# Fitting a minibinder to the copper homeostasis protein CutC

Let's begin with a phenylalanine on one of the target's strands. It offers a binder both a backbone to pair with and an aromatic ring to lean on. It belongs to the copper homeostasis protein CutC homolog from Ecdysozoa, and our sequence may cover only part of that protein.

Here is the target: MSARLEICVDSYESAVNAVNGGANQLEVCSALTLGGLTPSIGLVRRLRASYPNMPLFVLIRPRNGDFIYTKEEVDVMLEDLRVMKSIGVAGFVFGIMNK

And here is the starting minibinder, 94 residues long: MLFRHGVGEFAIHVKGKDLDFEKTLKKIKELFEKYNPKAVDLVVYDDDIDFDKVFEIVKKLGKEGYLVFVAIFLDEKYYENTIINKKKEELFLN

This is the structural model for those sequences.
């Protein structure tokens, strides 16, 4: 049974490299040098179009720093989630903590 | 990366329609008592997921003092493909 490979990417170029490298699914982010933030809609739409059979999982992280989000920040995360769902992504990852 | 679905040491897997705060909290307490982990992964899968409910439950778990990372699969096929047939292999590209 062959291994399935998920690769984190934060640009169109890194996603192309990941697919050519044998990725079976992608975790799509921005700014991986900061540990990853929510990617642009444009990146996700382009990858969805370019690789229609590639499952895309989207990181939902609205800012650098801790995971203690205000109500307003949670609302941003929820808006992003709904938009990315409408694009046809396979799922999401995120973290939350309370004060 | 901290946000990896289905690869955490200690994870609770639940279908979205079965997601419940009290049941989830009970499982988290069992995991913390047995293993004392730094965080717990909550893996939620379903064809139609109530995101408001997910965030509400995770916020309530946070008030109990737990760090919870969430992975959502929007279709059971993605969950099955990732969890059942997966061998862990990780390559980060920057």
């Amino acid at each position: 049974m062959s291994a399935r490979l998920e690769i984190c990417v934060d640009s169109y170029e890194s996603a192309v490299n990941a697919v050519n490298g044998g990725a079976n699914q992608l975790e799509v982010c921005s700014a991986l040098t900061l540990g990853g933030l929510t990617p642009s809609i444009g990146l996700v739409r382009r990858l969805r179009a370019s690789y229609p059979n590639m499952p895309l999982f989207v990181l939902i992280r609205p800012r650098n720093g801790d995971f203690i989000y205000t109500k307003e920040e949670v609302d941003v995360m929820l808006e992003d989630l709904r938009v990315m769902k409408s694009i046809g992504v396979a799922g999401f990852v995120f973290g939350i903590m309370n004060k | 990366m901290l946000f990896r679905h289905g690869v955490g040491e200690f994870a609770i897997h639940v279908k979205g329609k079965d997601l419940d705060f009290e049941k989830t909290l009970k499982k988290i307490k069992e995991l913390f008592e047995k293993y004392n982990p730094k965080a717990v992964d909550l893996v939620v899968y379903d064809d139609d997921i109530d995101f408001d409910k997910v965030f509400e439950i995770v916020k309530k778990l946070g008030k109990e003092g737990y760090l919870v990372f969430v992975a959502i699969f929007l279709d059971e096929k993605y969950y099955e493909n990732t969890i059942i047939n997966k061998k862990k292999e990780e390559l980060f590209l920057n």

Nobody has measured binding here; every structure and effect comes from a computational prediction.

Our phenylalanine is Phe94. The binder's third strand pairs with target Phe92, Phe94 and Ile96, while its second helix covers those side chains and a neighboring target helix. Each trial makes one or more swaps in the parent sequence, meaning the best design so far.

## Asn81Asp

If I had to sum up the prediction for Asn81Asp in a word, it'd be neutral. The asparagine, in the binder's third helix, only grazes target Arg4, and aspartate finds no lasting partner despite its complementary charge. We keep the starting design.

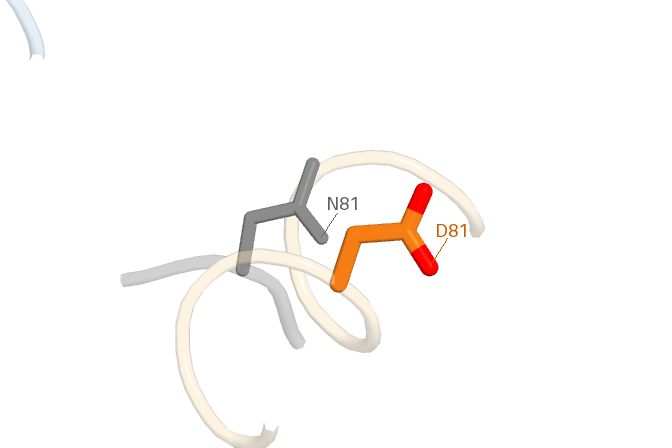
Asn81Asp, with the old side chain gray and the new one orange; target residues, blue elsewhere, are too distant to draw. Only one of the repeated predictions is pictured each time, with dashes for its possible hydrogen bonds; the description keeps to bonds found in a majority of the models.

## Lys59Leu

With Lys59Leu, the binder is predicted to hold the target more firmly. Lysine, on the second helix, merely brushes target Asn98, whereas leucine settles against target Val74 and Ile96. A compact, uncharged side chain probably suits that greasy patch better. This becomes the parent sequence.

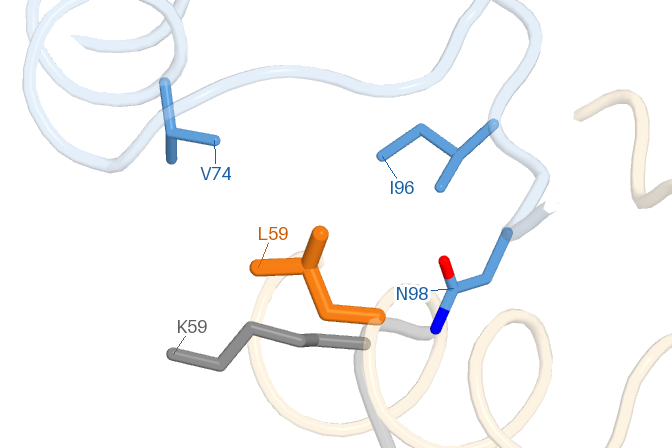
Lys59Leu beside target Val74, Ile96 and Asn98.

## His5Asn

The computed effect of His5Asn on binding is neutral. In the current parent, this loop histidine has no stable contact with the target, and asparagine makes none either. Histidine stays.

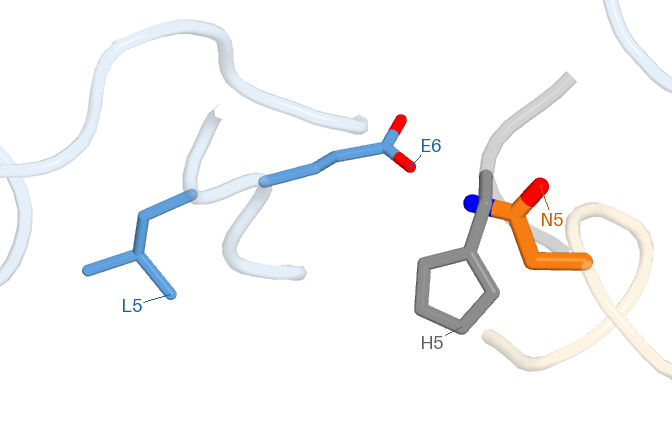
His5Asn with target Leu5 and Glu6.

## Gly62Ala

In a word, the prediction for Gly62Ala is better. Glycine, in the second helix, hardly reaches target Met97 and Asn98; alanine rests against both, and against Ile96. The added methyl plausibly fills a small gap, and alanine also favors a helix more than glycine does. Farther off, binder Tyr78 replaces binder Thr82 in hydrogen bonding to target Gln25. We carry this swap forward.

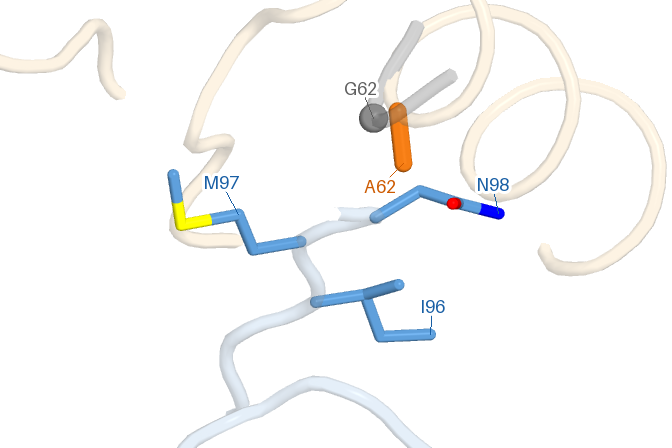
Gly62Ala beside target Ile96, Met97 and Asn98.

## His5Asn + Leu59Gln + Ile72Leu

With His5Asn + Leu59Gln + Ile72Leu, the modelled binder holds on about as firmly. Position 5 gives up a contact it now has with target Phe57, and glutamine keeps target Ile96 but loses Val74. Leucine preserves the strand pairing at 72. A salt bridge from binder Asp48 to target Lys85 appears, perhaps offsetting the losses. The parent sequence stands.

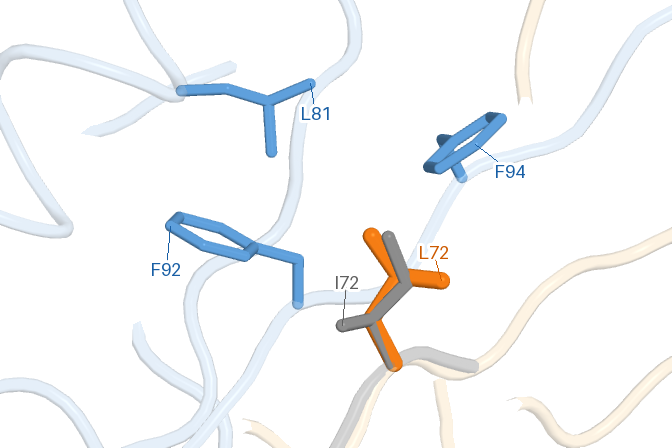
Ile72Leu with target Leu81, Phe92 and Phe94.

## Phe3Trp + Ala62Arg + Ile72Lys

The predicted effect of Phe3Trp + Ala62Arg + Ile72Lys is strongly negative. No reliable arrangement of the complex emerges, so we can reason only from the old contacts. Lysine puts a charge where isoleucine meets target Phe92 and Phe94, arginine may crowd target Ile96 and Met97, and tryptophan enlarges a ring lying against target Phe67. Any could contribute, and we keep none.

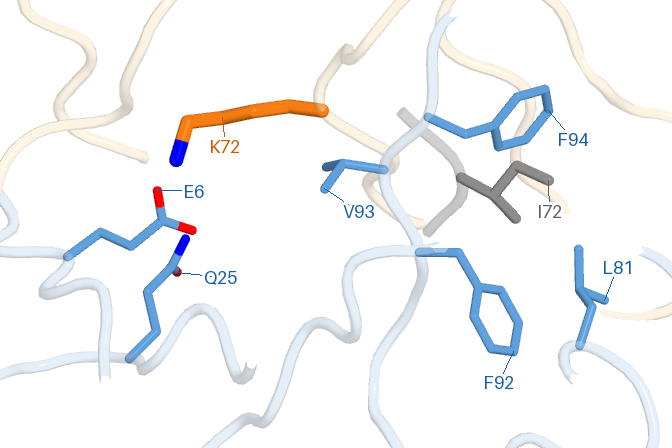
Ile72Lys laid onto the earlier design's pose, with target residues including Leu81, Phe92 and Phe94.

## Phe55Val

My one word for Phe55Val, as computed, is neutral. From the second helix, phenylalanine spans target Val74, Met77, Leu78, Leu81, Phe94 and Ile96, while valine reaches only Leu78. You might expect a penalty. Binder Asp48 does regain its salt bridge, but the contacts don't really explain this tolerance. Phenylalanine remains.

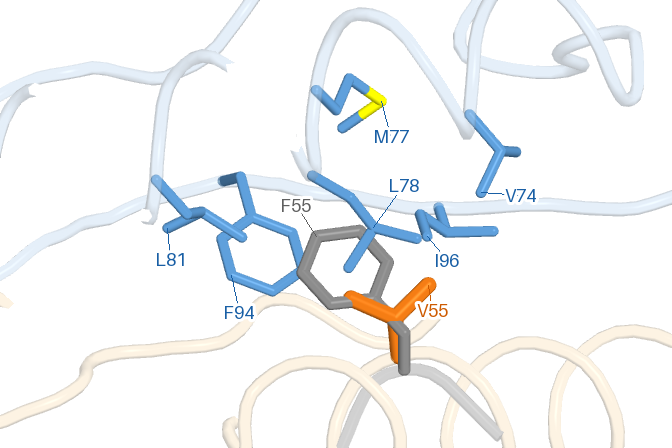
Phe55Val among target Val74, Met77, Leu78, Leu81, Phe94 and Ile96.

## His5Phe + Leu59Lys + Ile72Leu

With His5Phe + Leu59Lys + Ile72Leu, the expected hold is far weaker. Position 5 trades target Phe57 for Val93, lysine loses target Val74, and position 72 keeps its contacts. Recall that a similar trio, with asparagine at 5 and glutamine at 59, is tolerated. That points to the returning charge, the new ring, or both. We set these aside.

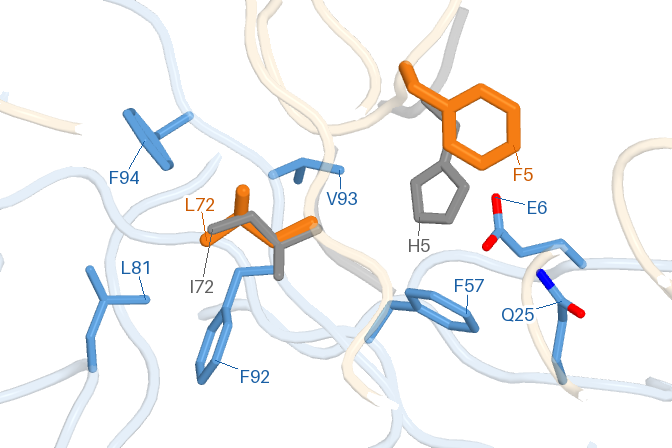
Ile72Leu and His5Phe with target residues including Phe57, Phe92, Val93 and Phe94.

## Leu2Trp + Phe51Ile + Ala62Met

The modelled effect of Leu2Trp + Phe51Ile + Ala62Met on binding is negative. Tryptophan finds no steady partner, isoleucine loses target Leu81, and methionine retains only target Ile96. Binder Val58 and Leu59 also let go of Ile96, so I suspect the second helix sits less snugly, though no single swap can be blamed. The parent is unchanged.

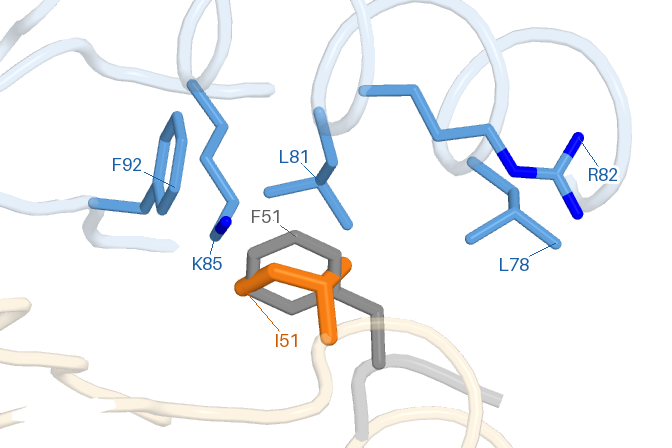
Phe51Ile with target Leu78, Leu81, Arg82, Lys85 and Phe92.

## Val68Ile + Ile72Leu + Ile84Lys

If I had to sum up the forecast for Val68Ile + Ile72Leu + Ile84Lys, I'd say better. Strand positions 68 and 72 keep their backbone hydrogen bonds to target Ile96 and Phe92, and position 84, in the third helix, has no steady target contact before or after. Binder Asp48 regains target Lys85, while binder Phe55 and Leu59 lose target Ile96. The contacts give no clear cause, and all three swaps enter the parent sequence together.

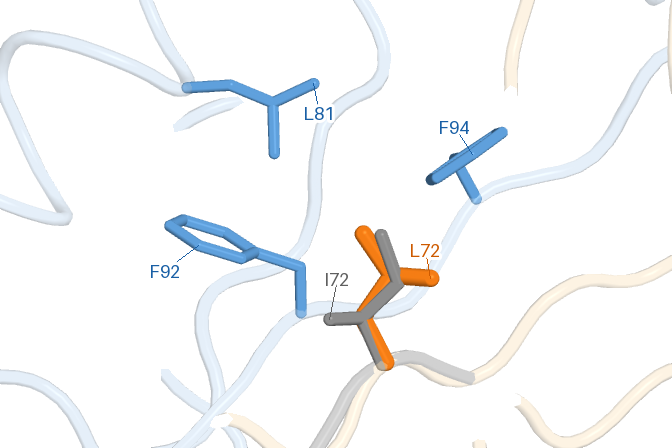
Ile72Leu beside target Leu81, Phe92 and Phe94.

## Leu2Ile + Phe55Trp + Leu74Glu

With Leu2Ile + Phe55Trp + Leu74Glu, the binder is predicted to hold much less firmly. Isoleucine picks up target Cys8, and tryptophan meets the same residues as the ring it replaces. Glutamate, just past the third strand, gains a salt bridge to target Lys85, but binder Asp48 loses its own. Placing a charge against target Ala90 and Phe92 may be costly, as may tryptophan's bulk. We leave these behind.

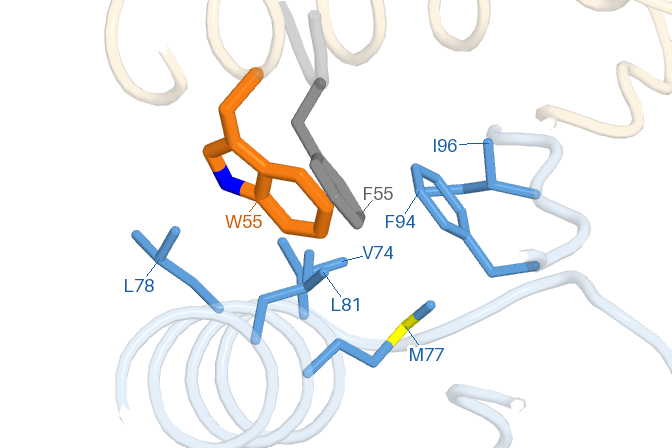
Phe55Trp among target Val74, Met77, Leu78, Leu81, Phe94 and Ile96.

## Leu59Phe + Phe73Met + Lys86His

The computed effect of Leu59Phe + Phe73Met + Lys86His is negative. The ring at 59 adds target Tyr69 and Ile96 to Val74, methionine stays against target Phe57, and histidine loses a faint touch on target Arg4. Meanwhile binder Phe51 comes off target Phe92, so new packing in one place may disturb it in another. We keep the parent.

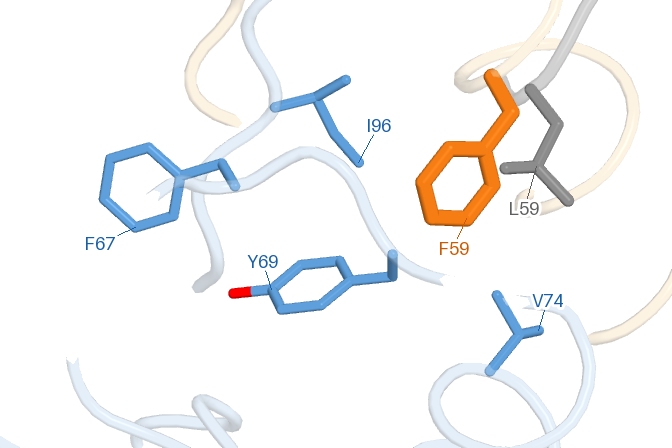
Leu59Phe with target Phe67, Tyr69, Val74 and Ile96.

## Phe3His + Arg4Met + Lys86Met

In a word, Phe3His + Arg4Met + Lys86Met is predicted to be neutral. Replacing binder Arg4 removes a salt bridge to target Glu27 and a hydrogen bond to the backbone of target Gly35. Position 3 comes away from target Glu6, and 86 has little to lose. I infer that the binder's opening loop contributes little. Nothing is carried forward.

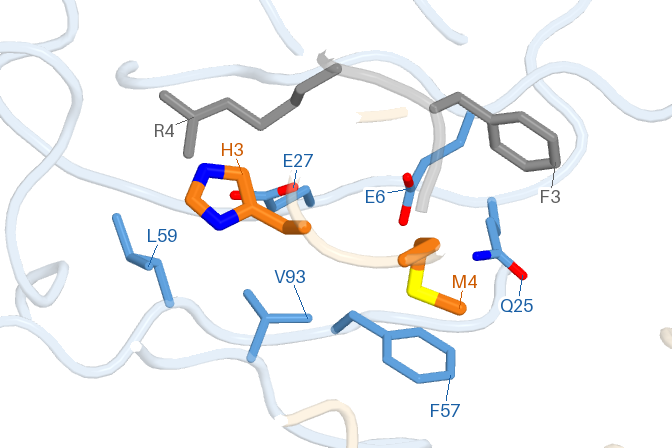
Arg4Met and Phe3His, the old binder laid onto the new pose, with target residues including Glu6, Glu27 and Val93.

## Ala71Glu

With Ala71Glu, the modelled hold is about as firm as before. Alanine, on the third strand, only skims target Phe92 and Val93. Glutamate lies against target Phe57 and Val93 but brings its charge near target Glu6, so packing and repulsion may cancel. Alanine stays.

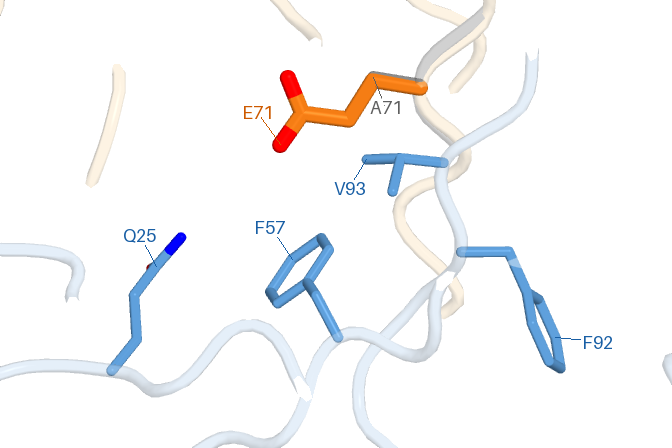
Ala71Glu with target Gln25, Phe57, Phe92 and Val93.

## Leu2His + Phe55Asn + Ala71Glu

The expected effect of Leu2His + Phe55Asn + Ala71Glu on binding is sharply negative. Position 2 still has no stable partner, and glutamate behaves as it does alone. Asparagine at 55 keeps only target Leu78. Valine is tolerated with that same lone contact in an earlier parent, so my suspect is a polar amide in a hydrophobic patch, though this trial doesn't isolate it. The parent stands.

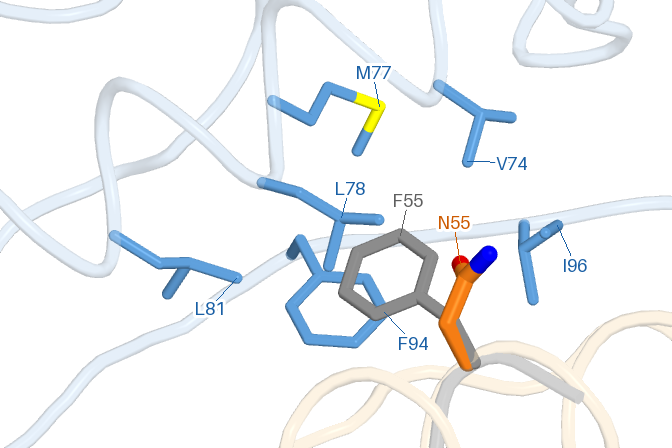
Phe55Asn among target Val74, Met77, Leu78, Leu81, Phe94 and Ile96.

## Phe3Ile

Summed up in a word, the prediction for Phe3Ile is neutral. The ring rests on target Glu6, while isoleucine just brushes Glu6 and Cys8. That again suggests an undemanding loop, and we retain phenylalanine.

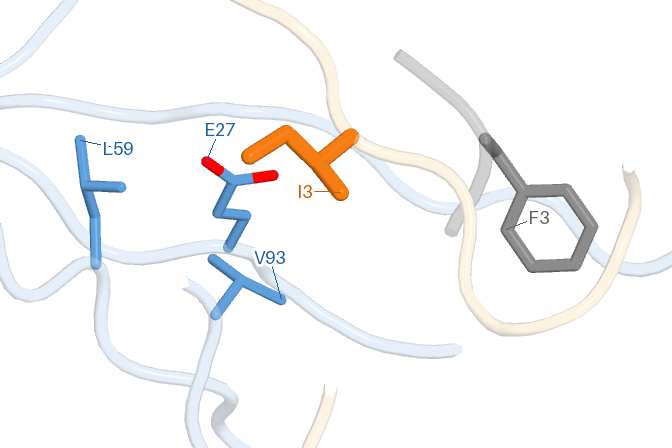
Phe3Ile, the old binder laid onto the new pose, with target Glu27, Leu59 and Val93.

## Phe3Met + Leu59Val + Ala62Leu

With Phe3Met + Leu59Val + Ala62Leu, the computed grip is far weaker. Position 3 moves from target Glu6 to Val93, and valine falls short of target Val74. Leucine at 62 touches target Ile96, Met97 and Asn98, but may be too bulky where alanine already fits. Lost reach and crowding are both plausible, and we adopt none of these swaps.

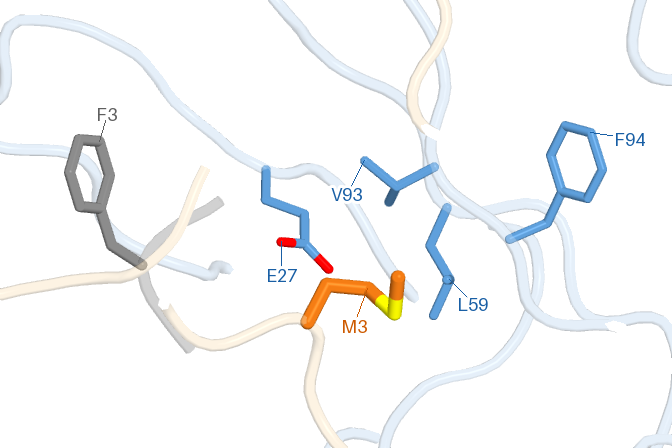
Phe3Met, the old binder laid onto the new pose, with target Glu27, Leu59, Val93 and Phe94.

## Leu59Phe

The predicted effect of Leu59Phe by itself is negative. The ring keeps target Val74 and adds Ile96, which binder Phe55 also regains. Those gains don't explain the result; perhaps a rigid ring fits here only with some strain. Leucine stays.

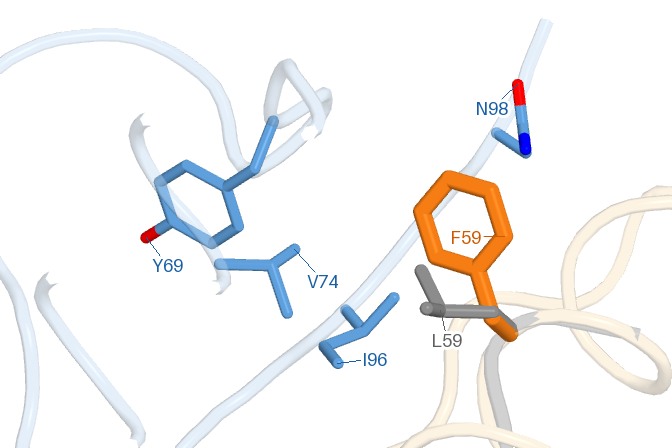
Leu59Phe beside target Tyr69, Val74, Ile96 and Asn98.

## Asp48Ala

If I had to give the modelled outcome of Asp48Ala one word, it'd be worse. Alanine cannot make this loop's salt bridge to target Lys85. The binder shifts, and its Tyr78 loses target Gln25 and Phe57, suggesting that the aspartate helps position the wider interface. We keep it.

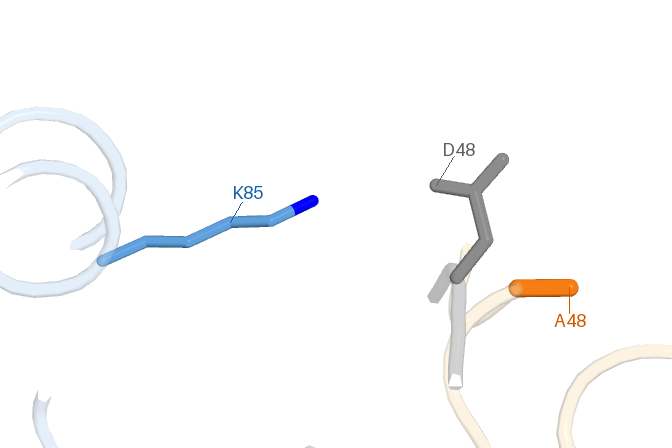
Asp48Ala with target Lys85.

## What this target wants from a binder

The best design carries Lys59Leu + Gly62Ala + Val68Ile + Ile72Leu + Ile84Lys, and is predicted to be far better than the start, with a confidently modelled interface.

Here is its sequence: MLFRHGVGEFAIHVKGKDLDFEKTLKKIKELFEKYNPKAVDLVVYDDDIDFDKVFEIVLKLAKEGYLIFVALFLDEKYYENTIKNKKKEELFLN

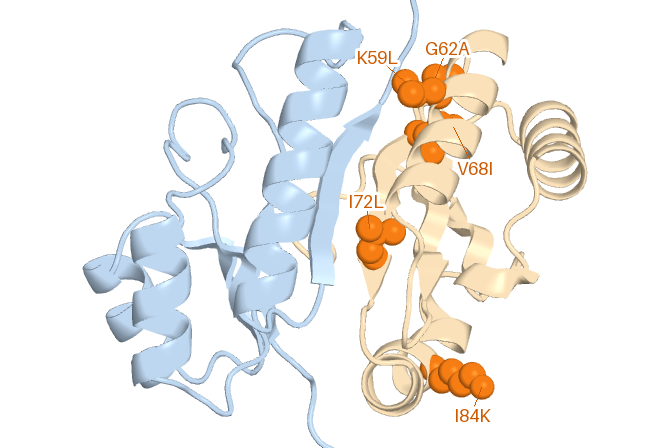
The whole final complex, target pale blue and binder pale orange, with side chains that differ from the start as orange spheres.

The predictions favor a paired strand backed by a closely fitting helix. Binder positions 68, 70, 72 and 74 make backbone hydrogen bonds to target Ile96, Phe94, Phe92 and Ala90, and all carry aliphatic side chains in the best design. On the helix, binder Phe51 and Phe55 cover the hydrophobic patch, although valine is tolerated at 55. The clearest individual gains are leucine at 59 and alanine at 62. At the rim, the predictions favor keeping binder Asp48 opposite target Lys85, while binder Asp52 pairs with target Arg82. The opening loop appears to matter less.

As for what to avoid, the predictions argue directly against phenylalanine at 59 and alanine at 48. More tentatively, because these swaps come in groups, they disfavor large residues at 62, asparagine or tryptophan at 55, and charges at 72 or 74. On this surface, they favor side chains of fitting size and polarity over those that simply touch more of the target.